# Editing a minibinder against the PhiH1 repressor

The starting design was a 77-residue helical minibinder, modelled with its middle helices and nearby loops against the repressor protein of phage PhiH1, from Halobacteria.

Target sequence: MSDRPNPEDMYREVDWMKPSDYPLLQELDKYDGWHTPKNLSLNLPNTRNWLGQRCRKLEEHDLVERHEGEPGYRITDRGRAFLAGELDPADLQESDDTDDDETDA

Starting binder: SKKIVRAIANAIKKYEKKHGIDDDDIFNKAQAKIVRKVGKKYGLTDKQSDIISEGLNNKEYPNLPSVIAAVLKEIFA

This is the structural model for those sequences.
């Protein structure tokens, strides 16, 4: 219970995570469909530039997914699990000893 | 100065409105070229302009003028 931080505070325990990631994931979860960083910047206190960088980082950790062929992001089931408090810091930190996803190429 | 901040921010906003680019890879590349072009008019080197472009992508600020101003303060501090 007290050994898992609230998702809003998870950035304190996860090196790559930023405070704005939680509100970003909440916004992606609010409305079904695909979101661009430009569109997201209309509703969040961040530039489209910052939001785009955060979307890419969240995608690297499978919390969001990028649309194939079009510029858009959508929250995944793992991202929803994060918002629901179902992930531990260890699940997010660096389960990979070399990289956060498969090899480059 | 406040003039360079406005010039860069307005050029980026004008480009975005005119072209409506939603793909962030394409937009960020175009934005970096705009920052270099405007920066040169105000005496910035390409390296200084690229520091602004990096700040736009990697610094959490509420709007373009605020991030540009913050980066310029760092460059000339």
């Amino acid at each position: 219970m007290s050994d898992r931080p609230n998702p809003e505070d998870m950035y304190r325990e996860v090196d790559w995570m930023k405070p704005s990631d939680y509100p970003l994931l909440q916004e992606l979860d609010k409305y079904d469909g695909w979101h661009t960083p430009k569109n997201l910047s209309l509703n969040l206190p961040n530039t489209r530039n910052w939001l785009g960088q955060r979307c890419r980082k969240l995608e690297e950790h499978d919390l969001v997914e990028r649309h194939e062929g079009e510029p858009g992001y959508r929250i995944t089931d793992r991202g929803r699990a994060f918002l629901a408090g179902e992930l531990d810091p260890a699940d997010l930190q660096e389960s990979d000893d070399t990289d956060d996803d498969e090899t480059d190429a | 100065s406040k003039k360079i901040v406005r010039a860069i921010a307005n050029a980026i906003k004008k480009y975005e409105k005119k072209h409506g680019i939603d793909d962030d890879d394409i937009f960020n590349k175009a934005q970096a070229k705009i920052v270099r072009k405007v920066g040169k008019k105000y005496g910035l080197t390409d390296k200084q302009s690229d520091i602004i472009s990096e700040g736009l992508n990697n610094k959490e600020y509420p709007n373009l003028p605020s991030v540009i101003a913050a980066v310029l303060k760092e460059i000339f501090a």

Binder E16, I21, D24 and F27 gathered around target R48. Binder Q31 and N57 hydrogen-bonded to target N49, and binder E60 rested on target W50. All structures and binding outcomes here were computed, not measured. Each mutant was made from the best design so far, the reference, and compared with it.

## Around target R48 and N49

A quick pass on D24→S/L56→W/N57→F predicted weaker binding. D24 had formed a salt bridge with target R48, and N57 a hydrogen bond with target N49. Serine lacks the charge and phenylalanine the polar group, but the mutant could not be placed reliably, leaving the cause open.

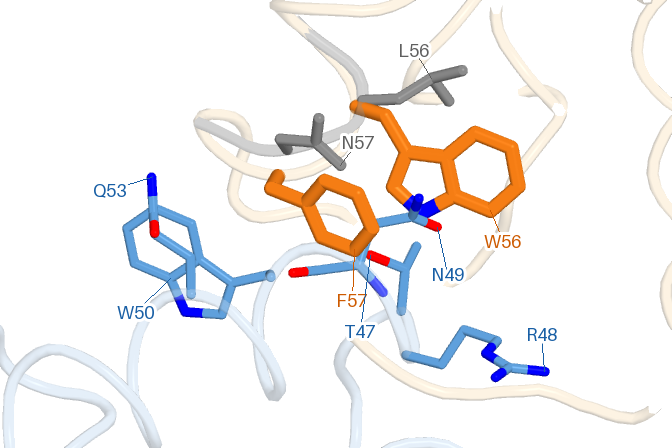
N57→F and L56→W overlaid on the earlier pose near target T47, N49 and W50, with old side chains gray, new ones orange and target residues blue. In every panel, a dashed line is a polar contact in that particular model; the text follows the consensus of the predictions, so the two can differ.

Versus the reference, Q31→N/P62→Q/N63→Q was predicted to bind worse. Its placement was uncertain too. The shorter amide at 31 may have fallen short of target N49, though the loop edits could also have mattered.

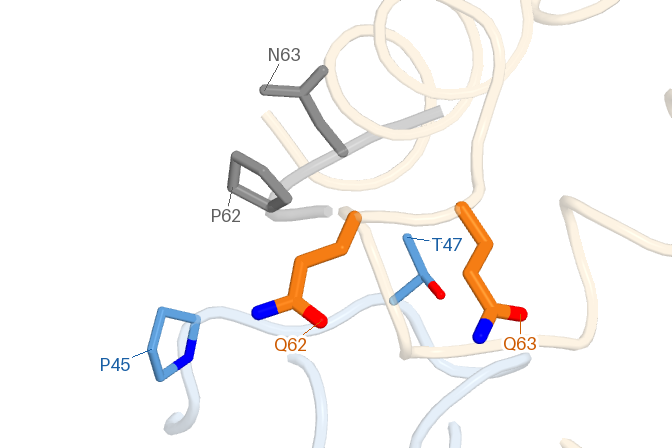
P62→Q and N63→Q overlaid on the earlier pose near target P45 and T47.

Between the reference and F27→Y/I51→E/F76→L, the predicted better binder was the reference. No dependable pose emerged. F27 had leaned on target R48, while I51 and F76 had no steady target contact, so changing those hydrophobic residues may have disturbed the binder's own fold.

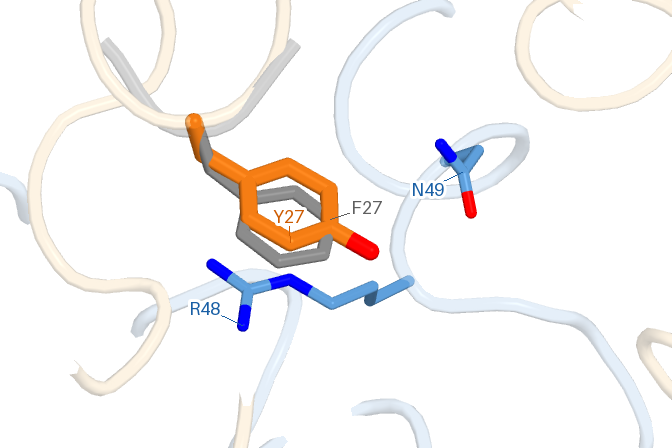
F27→Y overlaid on the earlier pose beside target R48 and N49.

N57→I alone seemed to hurt predicted binding, and the pose became unreliable. Isoleucine cannot make the side-chain hydrogen bond to target N49, and like the earlier phenylalanine it probably suited this polar patch poorly.

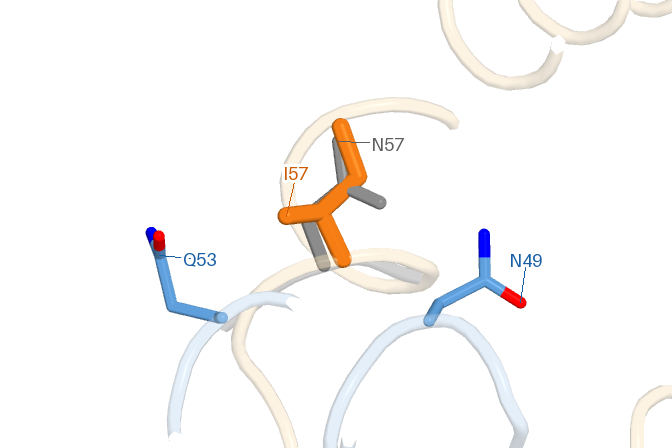
N57→I overlaid on the earlier pose near target N49 and Q53.

## The binder's third helix and following loop

Against the reference, N58→Q/Y61→L was computed to bind worse, with no clear placement. N58 had hydrogen-bonded to target Q53, while Y61 only grazed the target. A longer amide might have spoiled that bond, but neither edit was isolated.

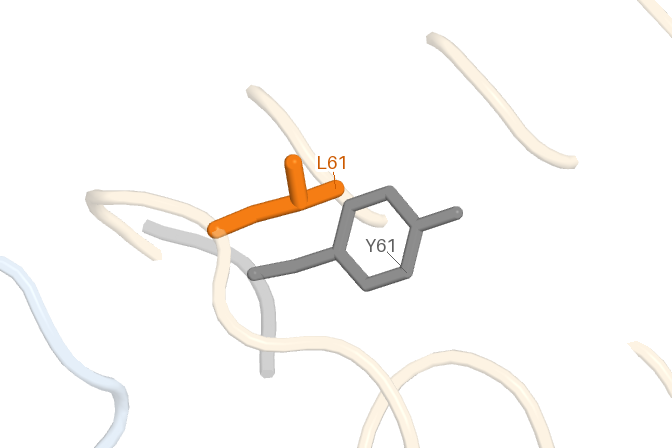
Y61→L, with no target residue close enough to draw.

Of the reference and Y61→A/N63→D, the mutant was the better predicted binder and became the reference. Before and after, position 61 only brushed target P45, N46 and T47, and 63 only T47, so the contacts did not explain the gain.

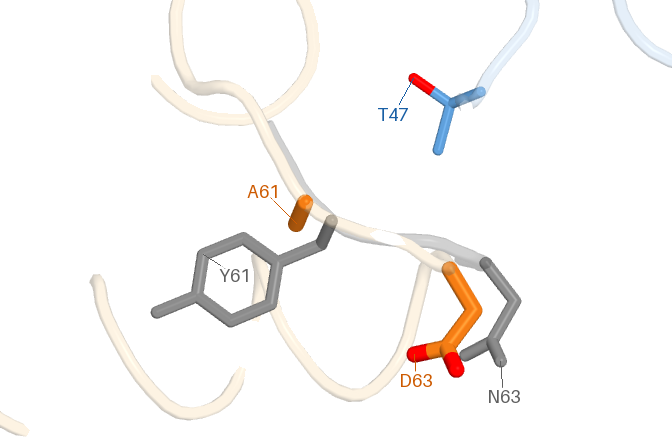
Y61→A and N63→D near target T47.

L56→F appeared to help modelled binding and was kept. Leucine had scarcely reached target T47, N49 and W50. Phenylalanine settled against N49, and binder N57 gained contact with target Q53. The flat ring probably filled space that leucine left open.

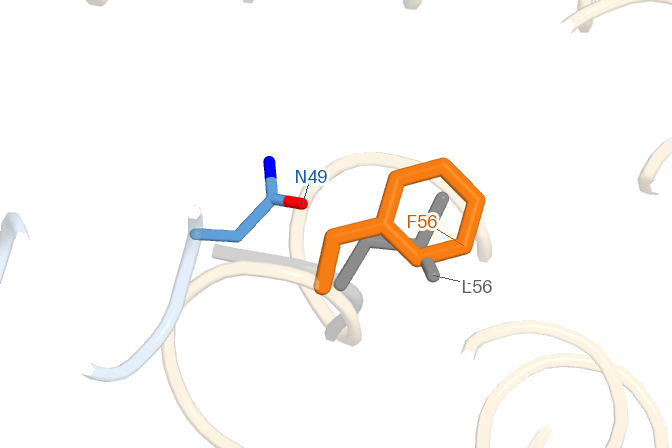
L56→F beside target N49.

## The binder's second helix and target R48

Relative to the reference, D24→N/F27→L/P62→T was predicted to bind far worse and had no trustworthy pose. It removed both the charge and the ring that had met target R48, along with a loop proline, so the blame could not be assigned.

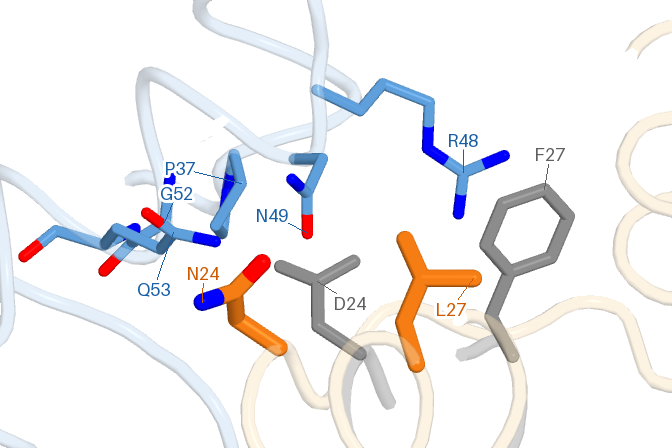
D24→N and F27→L near target P37, R48 and N49.

Between D24→H and the reference, the prediction favored the reference by a wide margin. Aspartate had fitted against target P37 while pairing with R48. The mutant's position was unresolved, but a bulkier ring plausibly fitted that spot badly.

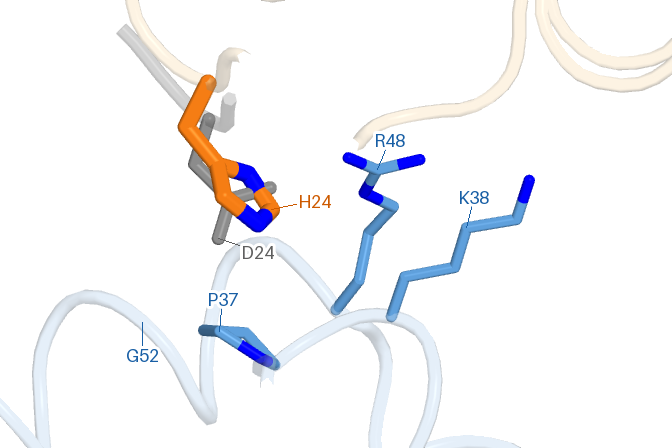
D24→H overlaid on the earlier pose near target P37, K38 and R48.

A check of G20→N/F27→Y predicted improved binding, and both edits were carried forward. Glycine had hardly touched target K38, whereas asparagine hydrogen-bonded to it. Tyrosine kept a ring against target R48, although binder E16 lost its salt bridge there. The new bond was a plausible, unisolated source of the gain.

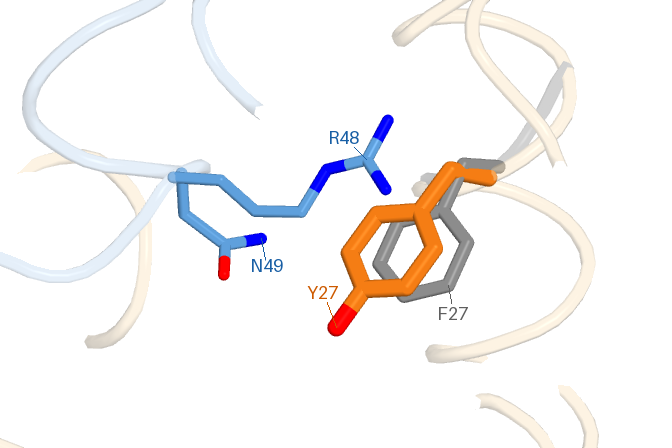
F27→Y beside target R48 and N49.

## Contacts from target K38 to W50

Compared with the reference, E60→P was expected to bind better, and replaced it. In the reference, glutamate had hydrogen-bonded to the backbone of target S20. Proline kept the contact with target W50, and its backbone bonded to target N46. Its rigidity may have held the loop in a suitable shape.

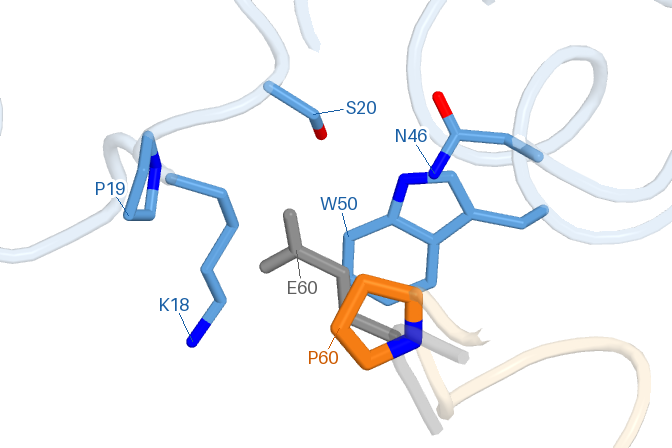
E60→P with target S20, N46 and W50.

Of N20→D/Y27→D and the reference, the reference was by far the stronger predicted binder. The mutant could not be positioned with confidence. Aspartates might have been expected to suit target K38 and R48, but charge apparently did not replace the neutral amide and aromatic ring.

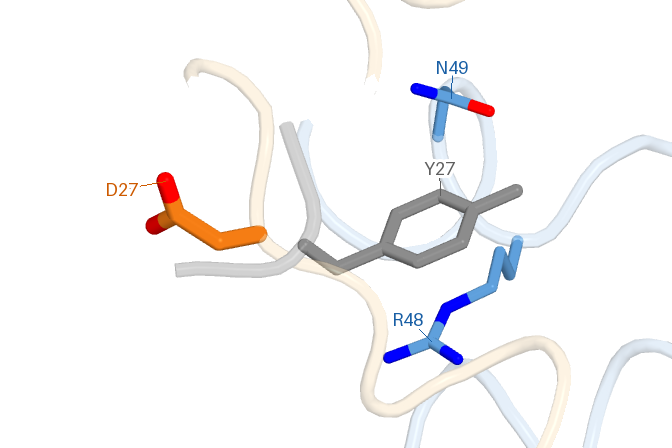
Y27→D overlaid on the earlier pose near target R48 and N49.

P65→D looked very damaging to computed binding. Neither residue contacted the target steadily, so the interface offered no direct explanation. Proline may have helped shape the start of the binder's fourth helix.

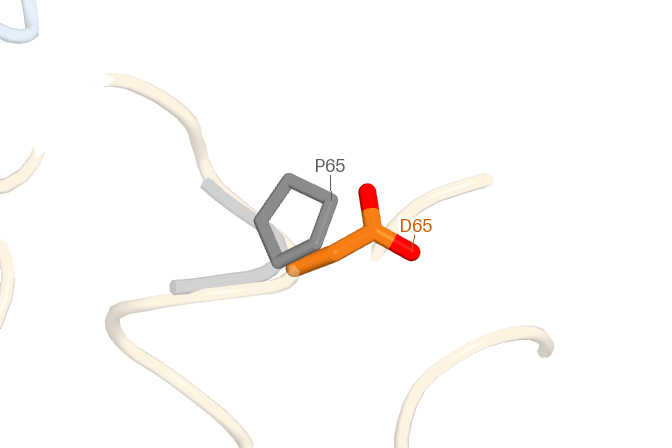
P65→D, with no target residue near enough to show.

Versus the reference, F56→H/A61→S was predicted to bind much worse, and its pose was doubtful. F56 had lain against target N49, with backbone hydrogen bonds to target T47 and W50, while A61 was peripheral. A smaller, polar ring may have supported that arrangement poorly.

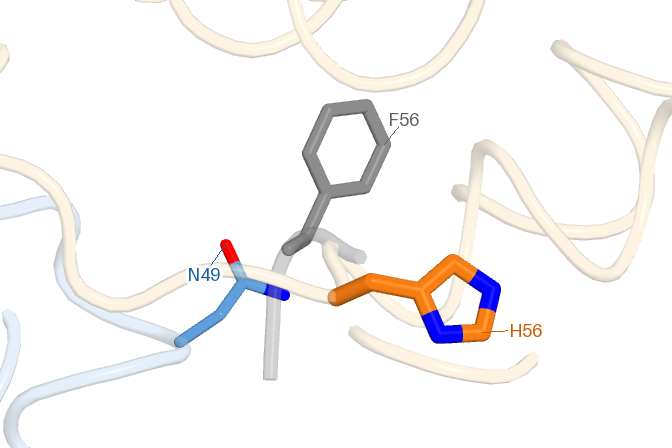
F56→H overlaid on the earlier pose beside target N49.

Between the reference and Y27→P/D63→E, the reference came out far ahead in predicted binding. No reliable placement was found. Proline removed the ring from target R48 and probably distorted the second helix, a likelier cause than the conservative edit near target T47.

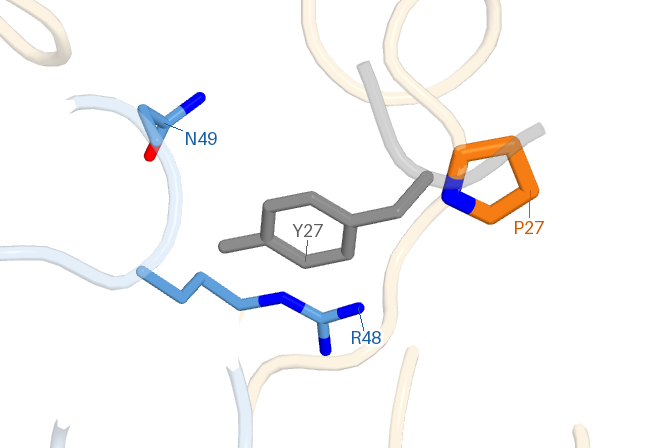
Y27→P overlaid on the earlier pose near target R48 and N49.

## Target W50 and the neighboring surface

N58→I/K59→I seemed roughly neutral for predicted binding, and the reference stayed. By then N58 no longer bonded to target Q53. Both positions merely skimmed target W50 before and after, so the added hydrophobic surface apparently found little to cover.

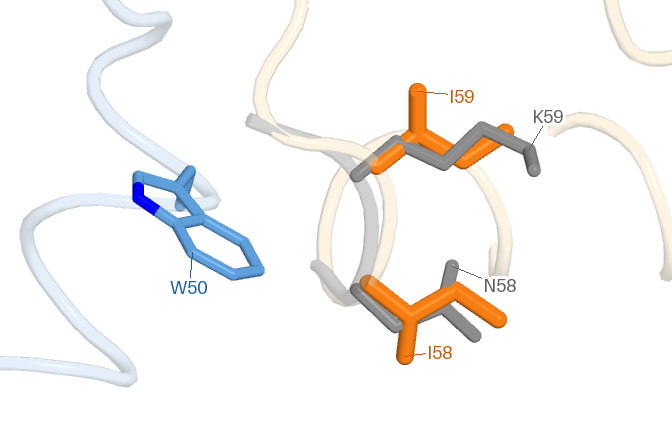
N58→I and K59→I near target W50.

Against the reference, D25→N/F56→L/P60→E was modelled to bind worse. Position 25 lost its salt bridge with target R56, and leucine made only glancing contact with target N49. Binder N57 traded its contact with target Q53 for a hydrogen bond to N49, while E60 still reached target N46 and W50. The decline was consistent with undoing two helpful edits.

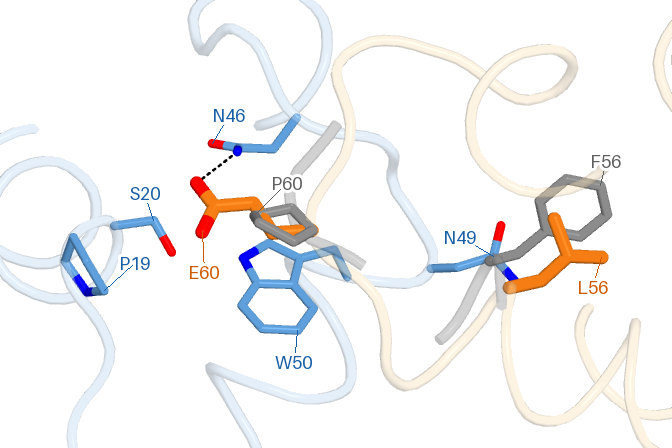
P60→E and F56→L with target N46, N49 and W50.

Of the reference and D24→N/Y27→F/L64→Y, the mutant was the better predicted binder and was adopted. N24 stayed against target P37 and replaced the salt bridge with hydrogen bonds to the side chain and backbone of target R48. F27 still lay against R48, and binder E16 regained its salt bridge there. Y64 rested on target T47, which leucine had only grazed. No edit could take sole credit, but a charge at 24 was evidently dispensable here.

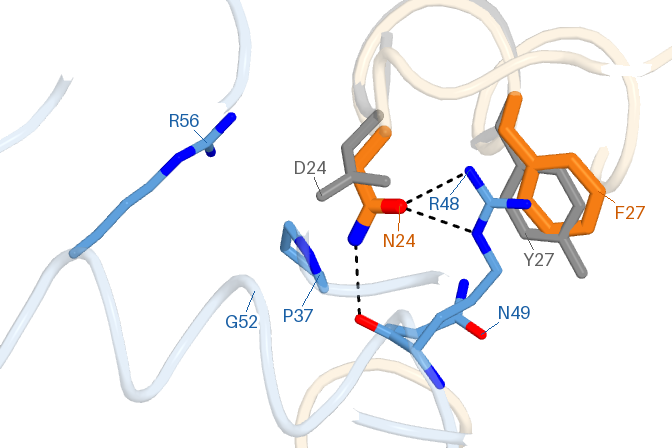
D24→N and Y27→F near target P37, R48 and N49.

## The whole interface

That last mutant was the best overall, with a confidently modelled interface and far better predicted binding than the start. It carried G20→N/D24→N/L56→F/E60→P/Y61→A/N63→D/L64→Y.

Final binder: SKKIVRAIANAIKKYEKKHNIDDNDIFNKAQAKIVRKVGKKYGLTDKQSDIISEGFNNKPAPDYPSVIAAVLKEIFA

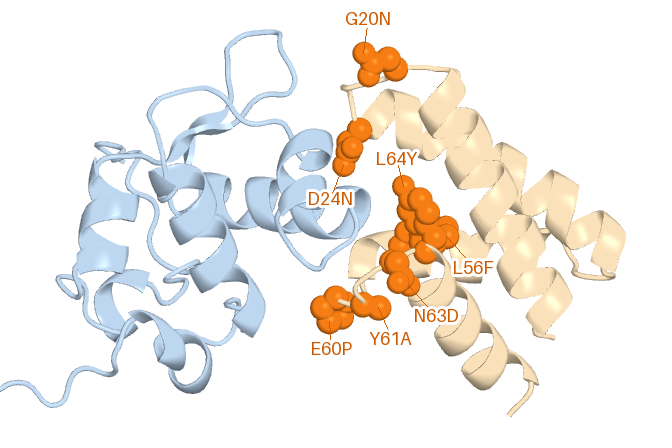
The final complex, with the target pale blue, the binder pale orange and side chains that differ from the start as orange spheres.

The predictions favored a binder that surrounded target R48, using an aromatic ring at 27 (F or Y), a compact hydrogen-bonding residue at 24 (D or N), the charge of E16 and the backbone of I21. Target N49 was best served by phenylalanine at binder 56 and by amides at 28 and 31, with N57 alongside against target Q53. Proline at binder 60 suited target N46 and W50. At the edges, the best design paired binder N20 with target K38, D25 with target R56, and Y64 with target T47, though none was tested alone.

The clearest things to avoid, from single edits, were histidine at binder 24, isoleucine at 57 and aspartate at 65. Non-aromatic residues at 27, and tryptophan or histidine at 56, also fared poorly in the predictions, but only in combination with other edits.